# Shaping an antibody against the GIY-YIG domain of UvrC

An arginine, flanked by an asparagine and a methionine in a surface loop, is our landmark on the GIY-YIG domain of UvrABC system protein C from Anaplasma phagocytophilum. All the structures and binding outcomes you will meet came from computation, and none was measured.

The target: SVPGVYKMFGTEDRLLYVGKAKDLKKRLSSYLSINRMSVNVYTMVKQIVRLEITVTENETEALLLEAKLIKSLKPKYNI

The starting antibody Fv: VH: QVQLVQSGAEVKKPGSSVKVSCKASGGTFNSYILSWVRQAPGQGLEWMGGINLFNGVRNYAQKFQGRVTITADESTSTAYMELSSLRSEDTAVYYCARDNDAPFSYSFEYWGRGTLVTVSS VL: DIQMTQSPSTLSASVGDRVTITCRASEGDDNDLAWYQQKPGKAPKLLIYKDTSLQSGVPSRFSGSRSGTEFTLTISSLQPDDFATYYCQQEEDGTYTFGGGTKVEIK

Predicted structure:
């Protein structure tokens, strides 16, 4: 299990979403669960063509990096 | 604007059932997850179950499995929660709640005003 | 199922105080947490989702944080409108759990 931040990209390098997780693999795979798949999630997930992952030293660094990236990059689906 | 309008207060006898409705307006009915949360007098919030209106999947809290049935009618944009084998402990305000517009939020942004169900002999 | 322990159950404070409310989840939990405010006779109001994201229309004096399985809601300077009961909530694979609640009362 590794903490970090992930970026979800659509076509033409459009940044869709930035998120954080304590366990990046577990968090990303959970987004495909039928129990959690609302239309907002489905609409975003079907657009994804690339993921970027940044591993951090700990959960606190992941949280801070996530906040910084959301503020500076203003991803389409981070409200 | 999203609004959730619930049916009126009910008084029920032990052993009977109650069916509470929640009519949704504003937004697309089949776009979100709708849950039922209850609160007994002076007590905390207790999630009972929900229905994913996009794909039809239902989930129930273990405590209520077998007694609660959650359904929806797309044509009227209305969800229902039916609780059977009522006991006095089921006296509570029953809320419907809709998930947050933000993806991956897993929280309830919109709430009905609640429906008081009183179970007494 | 997720187990949530919310503390304290009741908290007395004065206007202007910094107030901190804690929820603790079971070990190994990577699930995000939401915070709600509820006043008597009213439905709960979402304050914070995804541990730290402030819901639209919620005053900036409210903030959330996380360290491991410990989550906090902080009110930086308590206002008269903030005397209410607060609940945390998590979701795991389609099922939801609320904490027991914290009543914030005037001292």
């Amino acid at each position: 299990s590794v903490p970090g931040v992930y970026k979800m990209f659509g076509t033409e390098d459009r940044l869709l979403y930035v998120g954080k997780a304590k366990d990046l693999k577990k968090r990303l795979s959970s987004y495909l669960s039928i129990n959690r798949m609302s239309v907002n999630v489905y609409t975003m997930v079907k657009q994804i063509v690339r993921l970027e992952i940044t591993v951090t030293e700990n959960e606190t660094e992941a949280l801070l990096l996530e906040a910084k990236l959301i503020k500076s990059l203003k991803p389409k689906y981070n409200i | 604007q999203v609004q959730l309008v619930q049916s009126g207060a009910e008084v029920k006898k032990p052993g009977s059932s109650v069916k509470v409705s929640c009519k949704a307006s504003g937004g697309t009915f089949n776009s979100y997850i709708l849950s039922w949360v209850r609160q007994a007098p002076g007590q905390g919030l207790e999630w009972m179950g929900g229905i994913n209106l996009f794909n039809g999947v239902r989930n129930y809290a273990q405590k209520f499995q077998g007694r609660v049935t959650i359904t929806a009618d797309e044509s009227t944009s209305t969800a229902y929660m039916e609780l059977s084998s009522l006991r006095s402990e089921d006296t509570a305000v029953y809320y419907c709640a809709r998930d947050n517009d933000a993806p991956f939020s897993y929280s309830f942004e919109y709430w009905g005003r609640g429906t008081l169900v009183t179970v007494s002999s | 199922d997720i187990q949530m322990t919310q503390s304290p159950s009741t908290l007395s404070a004065s206007v202007g105080d910094r107030v901190t409310i804690t929820c603790r989840a079971s070990e190994g939990d990577d699930n995000d947490l939401a915070w709600y405010q509820q006043k008597p006779g009213k439905a709960p109001k979402l304050l914070i989702y995804k541990d730290t994201s402030l819901q639209s229309g919620v005053p900036s004096r409210f903030s959330g944080s996380r360290s491991g399985t410990e989550f906090t809601l902080t009110i930086s300077s308590l206002q008269p409108d903030d005397f209410a009961t607060y609940y945390c909530q998590q979701e795991e694979d389609g099922t939801y759990t609320f904490g027991g609640g914290t009543k914030v009362e005037i001292k």

I'll mark antibody residues HC or LC, for heavy or light chain, numbered sequentially along each. Unmarked residues are the target's. Each mutant was built on the running best and compared with it.

## 1. HC Ser31 and HC Val57

We began with HC serine 31 to alanine and HC valine 57 to threonine. The serine, in CDR-H1, lay against Val39 and shared a backbone hydrogen bond with it. The valine, in CDR-H2, rested on Ile34.

With both introduced, the predicted complex was about as tight as before, so we kept the starting design. Alanine preserved both Val39 contacts, suggesting the hydroxyl was dispensable, while threonine only grazed Ile34 and Asn35.

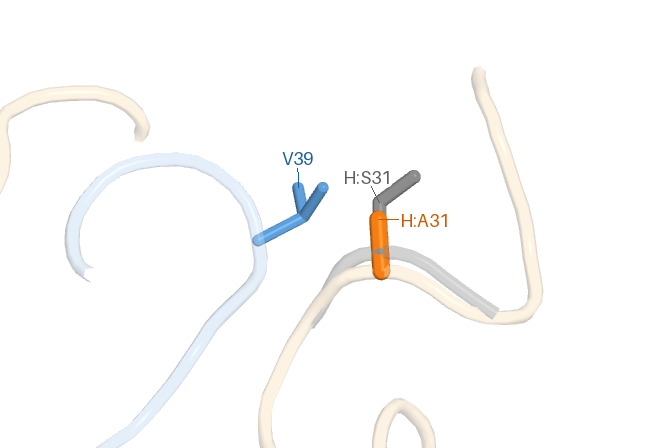
HC serine 31 to alanine beside Val39, with the old side chain gray, the new one orange and the target blue. Each close-up shows one of several predicted models, with close polar atoms joined by dashes; a bond that most other predictions lack is treated as absent in the text.

## 2. HC Val57 and HC Asp99

HC valine 57 to threonine, again at Ile34, now came with HC aspartate 99 to glutamate in CDR-H3, where the aspartate brushed Ser38.

Predicted binding moved in neither direction, and the pair was set aside. Threonine leaned on Asn35, and glutamate found no lasting partner. Both positions seemed tolerant of conservative changes.

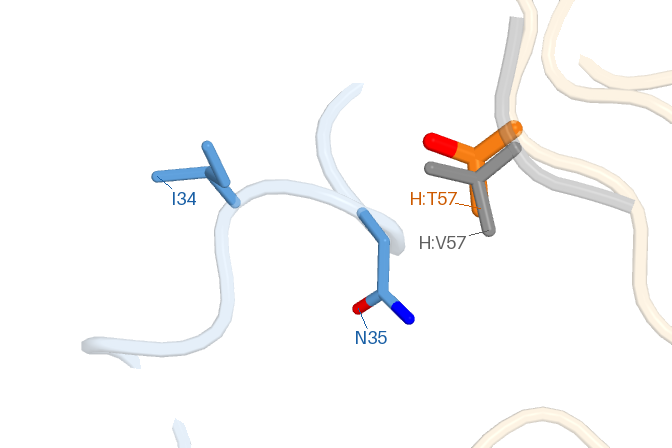
HC valine 57 to threonine, with Ile34 and Asn35.

## 3. HC Asn52 and LC Gly28

Next came HC asparagine 52 to phenylalanine and LC glycine 28 to leucine. The asparagine hydrogen-bonded to the Met37 backbone, and the glycine, in CDR-L1, skimmed Lys22.

I'd call this pair a loser for predicted binding, and we dropped it. The complex could not be modelled reliably, leaving no contacts to read. Phenylalanine cannot replace that hydrogen bond, but either bulky newcomer might have been responsible.

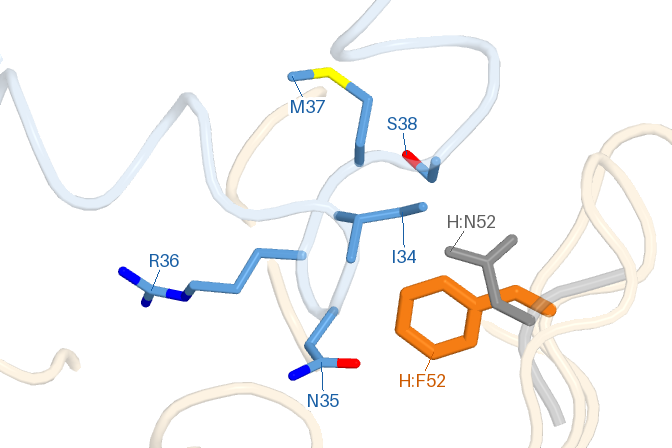
HC asparagine 52 to phenylalanine, with the loop from Ile34 to Ser38.

## 4. LC Asp51

LC aspartate 51 to glutamate lengthened a CDR-L2 side chain that formed a salt bridge with Lys20.

Modelled affinity held steady, and the running best stayed. Glutamate made the same bridge, probably because a flexible lysine can accommodate either length.

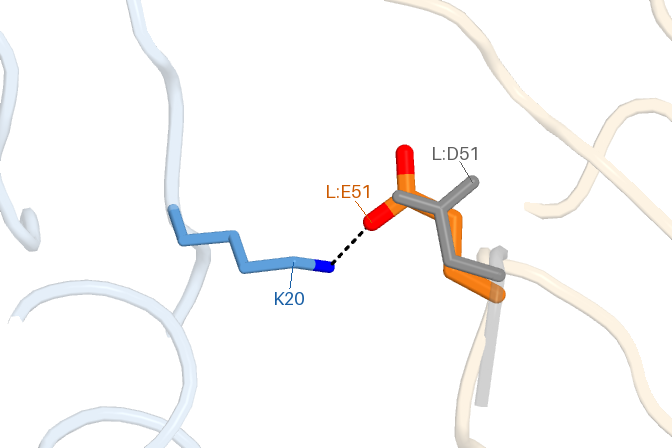
LC aspartate 51 to glutamate, with Lys20.

## 5. HC Ser31

HC serine 31 to glycine removed the side chain lying against Val39.

The computed consequence was a large gain, and this became the running best. The backbone hydrogen bond survived, while HC Tyr32 now packed against Val39 and HC Tyr106 against Tyr31. Since the alanine mutant had brought no gain, I suspect even a methyl group kept the loop from settling as it could with glycine.

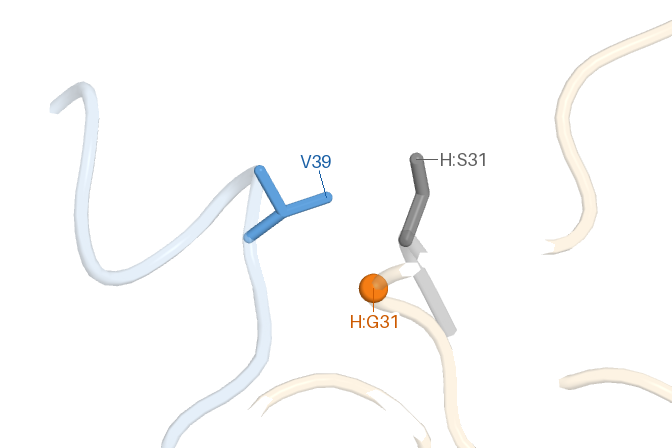
HC serine 31 to glycine, with Val39.

## 6. LC Asp29 and LC Asn31

In CDR-L1 we tried LC aspartate 29 to threonine with LC asparagine 31 to proline. The aspartate had grazed Lys22, and the asparagine Arg27 and Arg36.

Predicted affinity turned out higher, and both changes were carried forward. Threonine still only grazed Lys22, proline made no persistent contact, and LC Asp30 actually lost its contacts with Ala21 and Asp23. Proline may have stiffened the loop, but the contacts don't explain the gain.

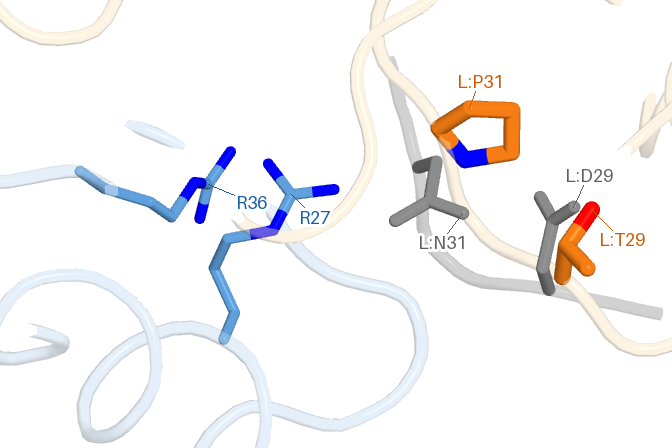
LC asparagine 31 to proline and LC aspartate 29 to threonine, with Arg27 and Arg36.

## 7. HC Asn30 and HC Gly31

HC asparagine 30 to arginine was paired with HC glycine 31 to serine. The asparagine lightly touched Val39, to which the glycine was hydrogen-bonded.

The predicted complex was much weaker, and we discarded the mutant. Arginine found no stable partner. Serine pressed on Val39 without the backbone bond, and HC Tyr32 left Val39 and Asn40. That fitted the earlier preference for glycine, though arginine may have contributed.

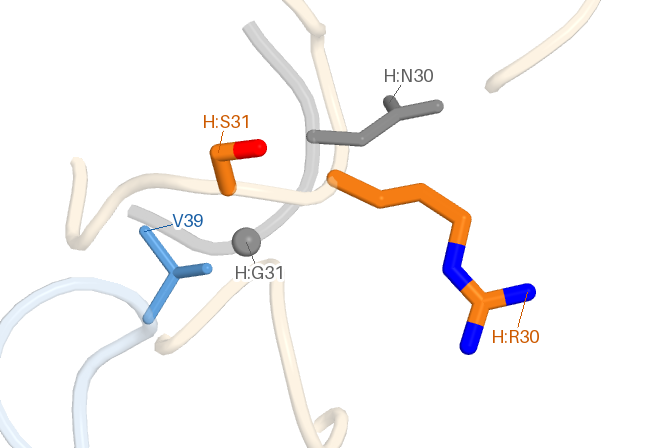
HC glycine 31 to serine and HC asparagine 30 to arginine, with Val39.

## 8. HC Asp101 and LC Asp51

Two acids went together: HC aspartate 101 to threonine and LC aspartate 51 to threonine. The first bonded to Asn40 through its backbone, and the second paired with Lys20.

The direction of predicted binding was downward, so neither was kept. HC Thr101 retained its bond, but its neighbors on both sides lost theirs to Asn40, and LC Thr51 let go of Lys20. Either the missing charge pair or a shifted CDR-H3 could account for it.

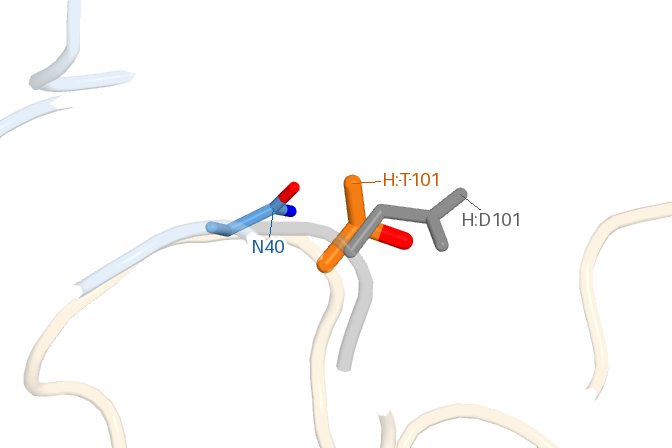
HC aspartate 101 to threonine, with Asn40.

## 9. HC Val57 and HC Ala102

HC valine 57 to threonine returned, alongside HC alanine 102 to arginine. The valine sat on Ile34, while the alanine touched Ile79 and bonded to Asn40 through its backbone.

I'd call this a predicted winner, and it became the running best. Arginine kept alanine's contacts and added a hydrogen bond to the Ile79 backbone. Threonine made only glancing contact, but HC Asn55 now packed against Ile34 and HC Ile33 against Ser38. Arginine's reach is a plausible explanation, although it was never tested alone.

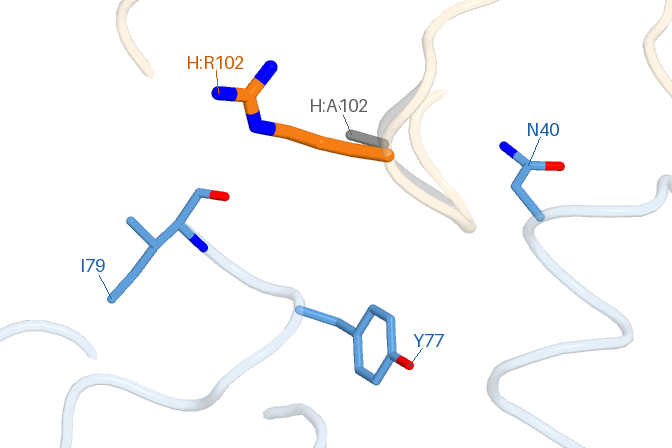
HC alanine 102 to arginine, with Asn40, Tyr77 and Ile79.

## 10. HC Thr57 and HC Asn100

We then combined HC threonine 57 to valine with HC asparagine 100 to glycine. The threonine skimmed Ile34 and Asn35, and the asparagine's backbone bonded to Asn40.

Expected affinity held about level, and we kept the running best. Valine took the Ile34 contact back from HC Asn55, apparently an even trade. Glycine kept the Asn40 bond, which needs no side chain.

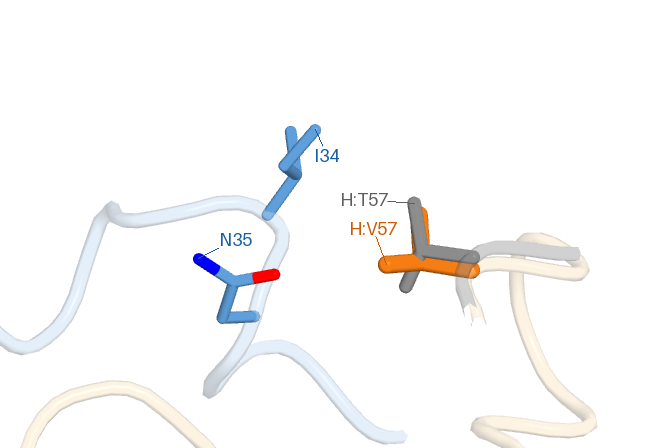
HC threonine 57 to valine, with Ile34 and Asn35.

## 11. HC Tyr32 and LC Asp93

HC tyrosine 32 to phenylalanine came with LC aspartate 93 to isoleucine. The tyrosine lay against Val39 and Asn40. The aspartate, in CDR-L3, hydrogen-bonded to Ser33 and Asn35.

The result was a large loss in modelled binding, and both were dropped. Phenylalanine merely brushed Ser38, and isoleucine Arg36. Each change removed polar atoms and gave up its original contacts, so I can't divide the blame.

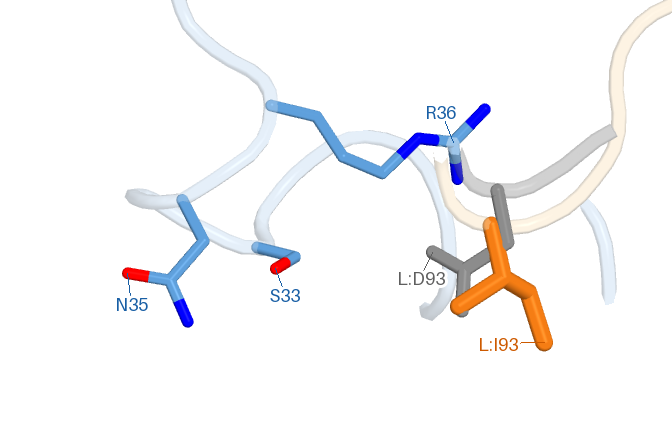
LC aspartate 93 to isoleucine, with Ser33, Asn35 and Arg36.

## 12. HC Phe104

HC phenylalanine 104 to leucine altered the CDR-H3 residue nestled among Met8, Tyr17, Tyr31, Val41 and Met44.

Predicted affinity turned out essentially unchanged, and phenylalanine stayed. Leucine reached all of those except Met8, suggesting that this hydrophobic patch did not require an aromatic ring.

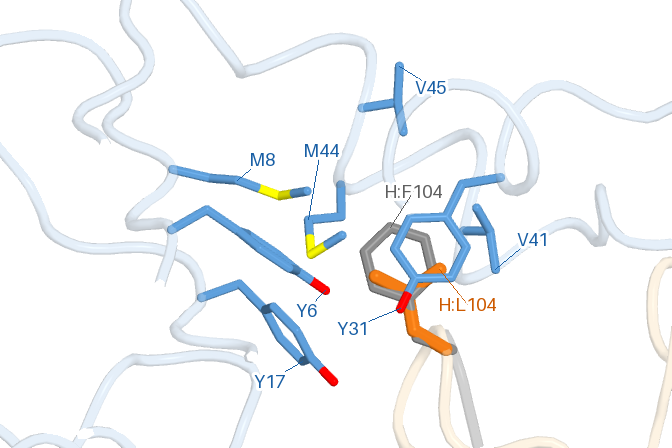
HC phenylalanine 104 to leucine, with Met8, Tyr17, Tyr31, Val41 and Met44 among the surrounding residues.

## 13. LC Gly94

LC glycine 94 to proline changed a CDR-L3 residue in slight contact with Asn35 and Arg36.

The computed complex was far weaker, so glycine remained. Proline still grazed Asn35, but HC Asn59 lost its hydrogen bond there, and packing on Ile34 and Ser38 slipped. Proline's constrained backbone probably disturbed how both chains met this target loop.

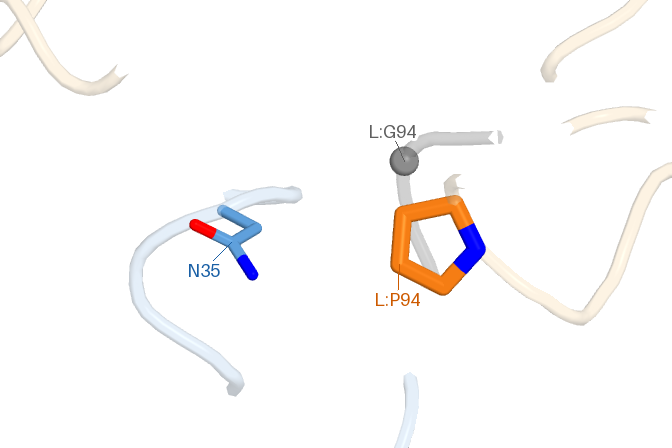
LC glycine 94 to proline, with Asn35.

## 14. HC Asn30 and HC Phe104

Here the changes were HC asparagine 30 to tyrosine, at the edge of Val39, and HC phenylalanine 104 to glutamine, in the hydrophobic patch.

Predicted binding went sharply downward, and we rejected the pair. Tyrosine made no lasting contact, and HC Tyr32 lost its packing. Glutamine hydrogen-bonded to Tyr6, Tyr17 and the Lys20 backbone, but abandoned Met8, Tyr31, Val41 and Met44. Those bonds likely couldn't repay the lost hydrophobic contact, though the tyrosine may also have hurt.

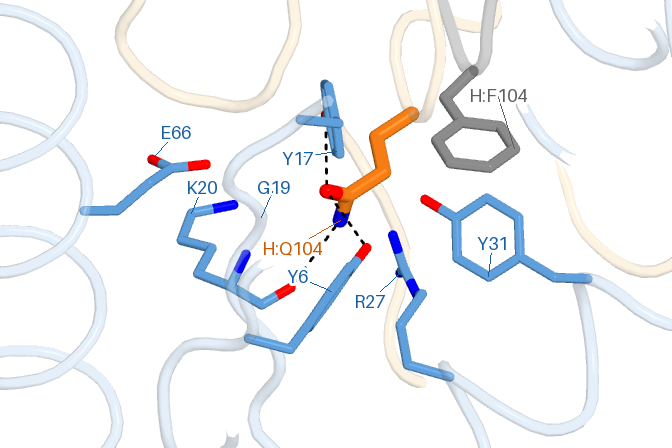
HC phenylalanine 104 to glutamine, with nearby residues including Tyr6, Tyr17, Lys20, Arg27 and Tyr31.

## 15. LC Asp51 and LC Asp93

LC aspartate 51 to glutamate, opposite Lys20, was joined by LC aspartate 93 to glycine, at the hydrogen bonds to Ser33 and Asn35.

I'd call this a heavy loser in predicted binding, and it was not kept. Glutamate maintained its salt bridge, while glycine managed only a backbone bond to Asn35. Glutamate alone had been neutral in an earlier design, so I suspect the missing LC Asp93 side chain.

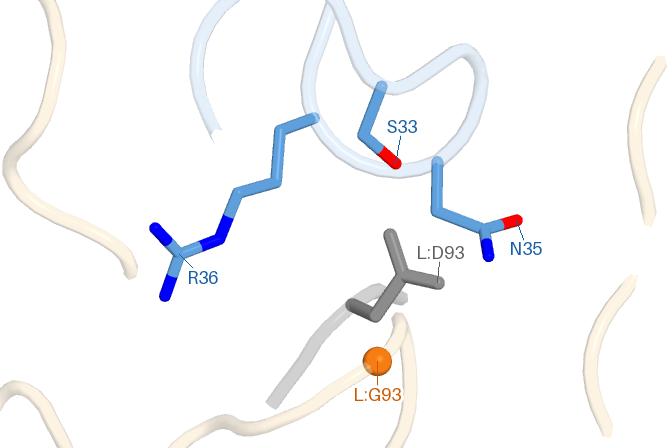
LC aspartate 93 to glycine, with Ser33, Asn35 and Arg36.

## What the target wants

The best design overall was mutant 9, carrying HC Gly31, HC Thr57, HC Arg102, LC Thr29 and LC Pro31. It was predicted to bind far better than the start, with a confidently modelled interface.

Its sequence: VH: QVQLVQSGAEVKKPGSSVKVSCKASGGTFNGYILSWVRQAPGQGLEWMGGINLFNGTRNYAQKFQGRVTITADESTSTAYMELSSLRSEDTAVYYCARDNDRPFSYSFEYWGRGTLVTVSS VL: DIQMTQSPSTLSASVGDRVTITCRASEGTDPDLAWYQQKPGKAPKLLIYKDTSLQSGVPSRFSGSRSGTEFTLTISSLQPDDFATYYCQQEEDGTYTFGGGTKVEIK

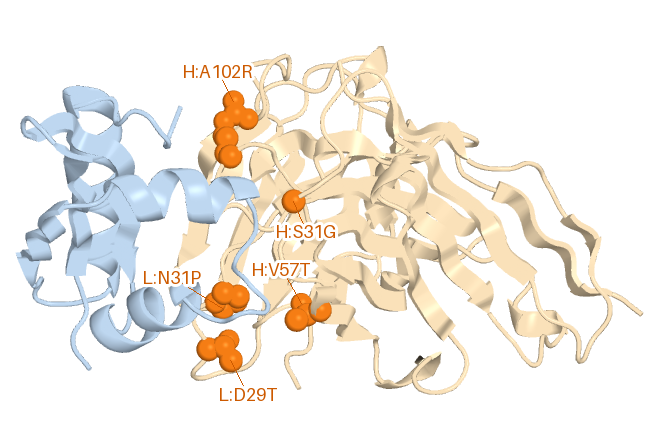
The final complex, with the target pale blue, the antibody pale orange and the side chains that differ from the start as orange spheres.

The predictions favor a close backbone approach to Val39, with glycine at HC 31 and HC Tyr32 and HC Phe54 packing alongside. They favor a large hydrophobic side chain at HC 104, either phenylalanine or leucine. Just before it, the CDR-H3 backbone holds Asn40, and an arginine at HC 102 can reach Ile79.

The target's basic residues are best met with acids: LC Asp30 and LC Asp32 at Arg27, either acid at LC 51 for Lys20, and LC Glu91 at our landmark, Arg36. The loop around that arginine appears to want small polar partners, namely HC Asn52, HC Asn55, HC Asn59 and LC Asp93, while HC 57 accepts valine or threonine.

The clearest things to avoid are proline at LC 94 and a return to serine at HC 31. With less certainty, since these came in pairs, the predictions also discourage bulk at HC 30 or HC 52, a polar residue at HC 104, and giving up the acid at LC 51 or LC 93.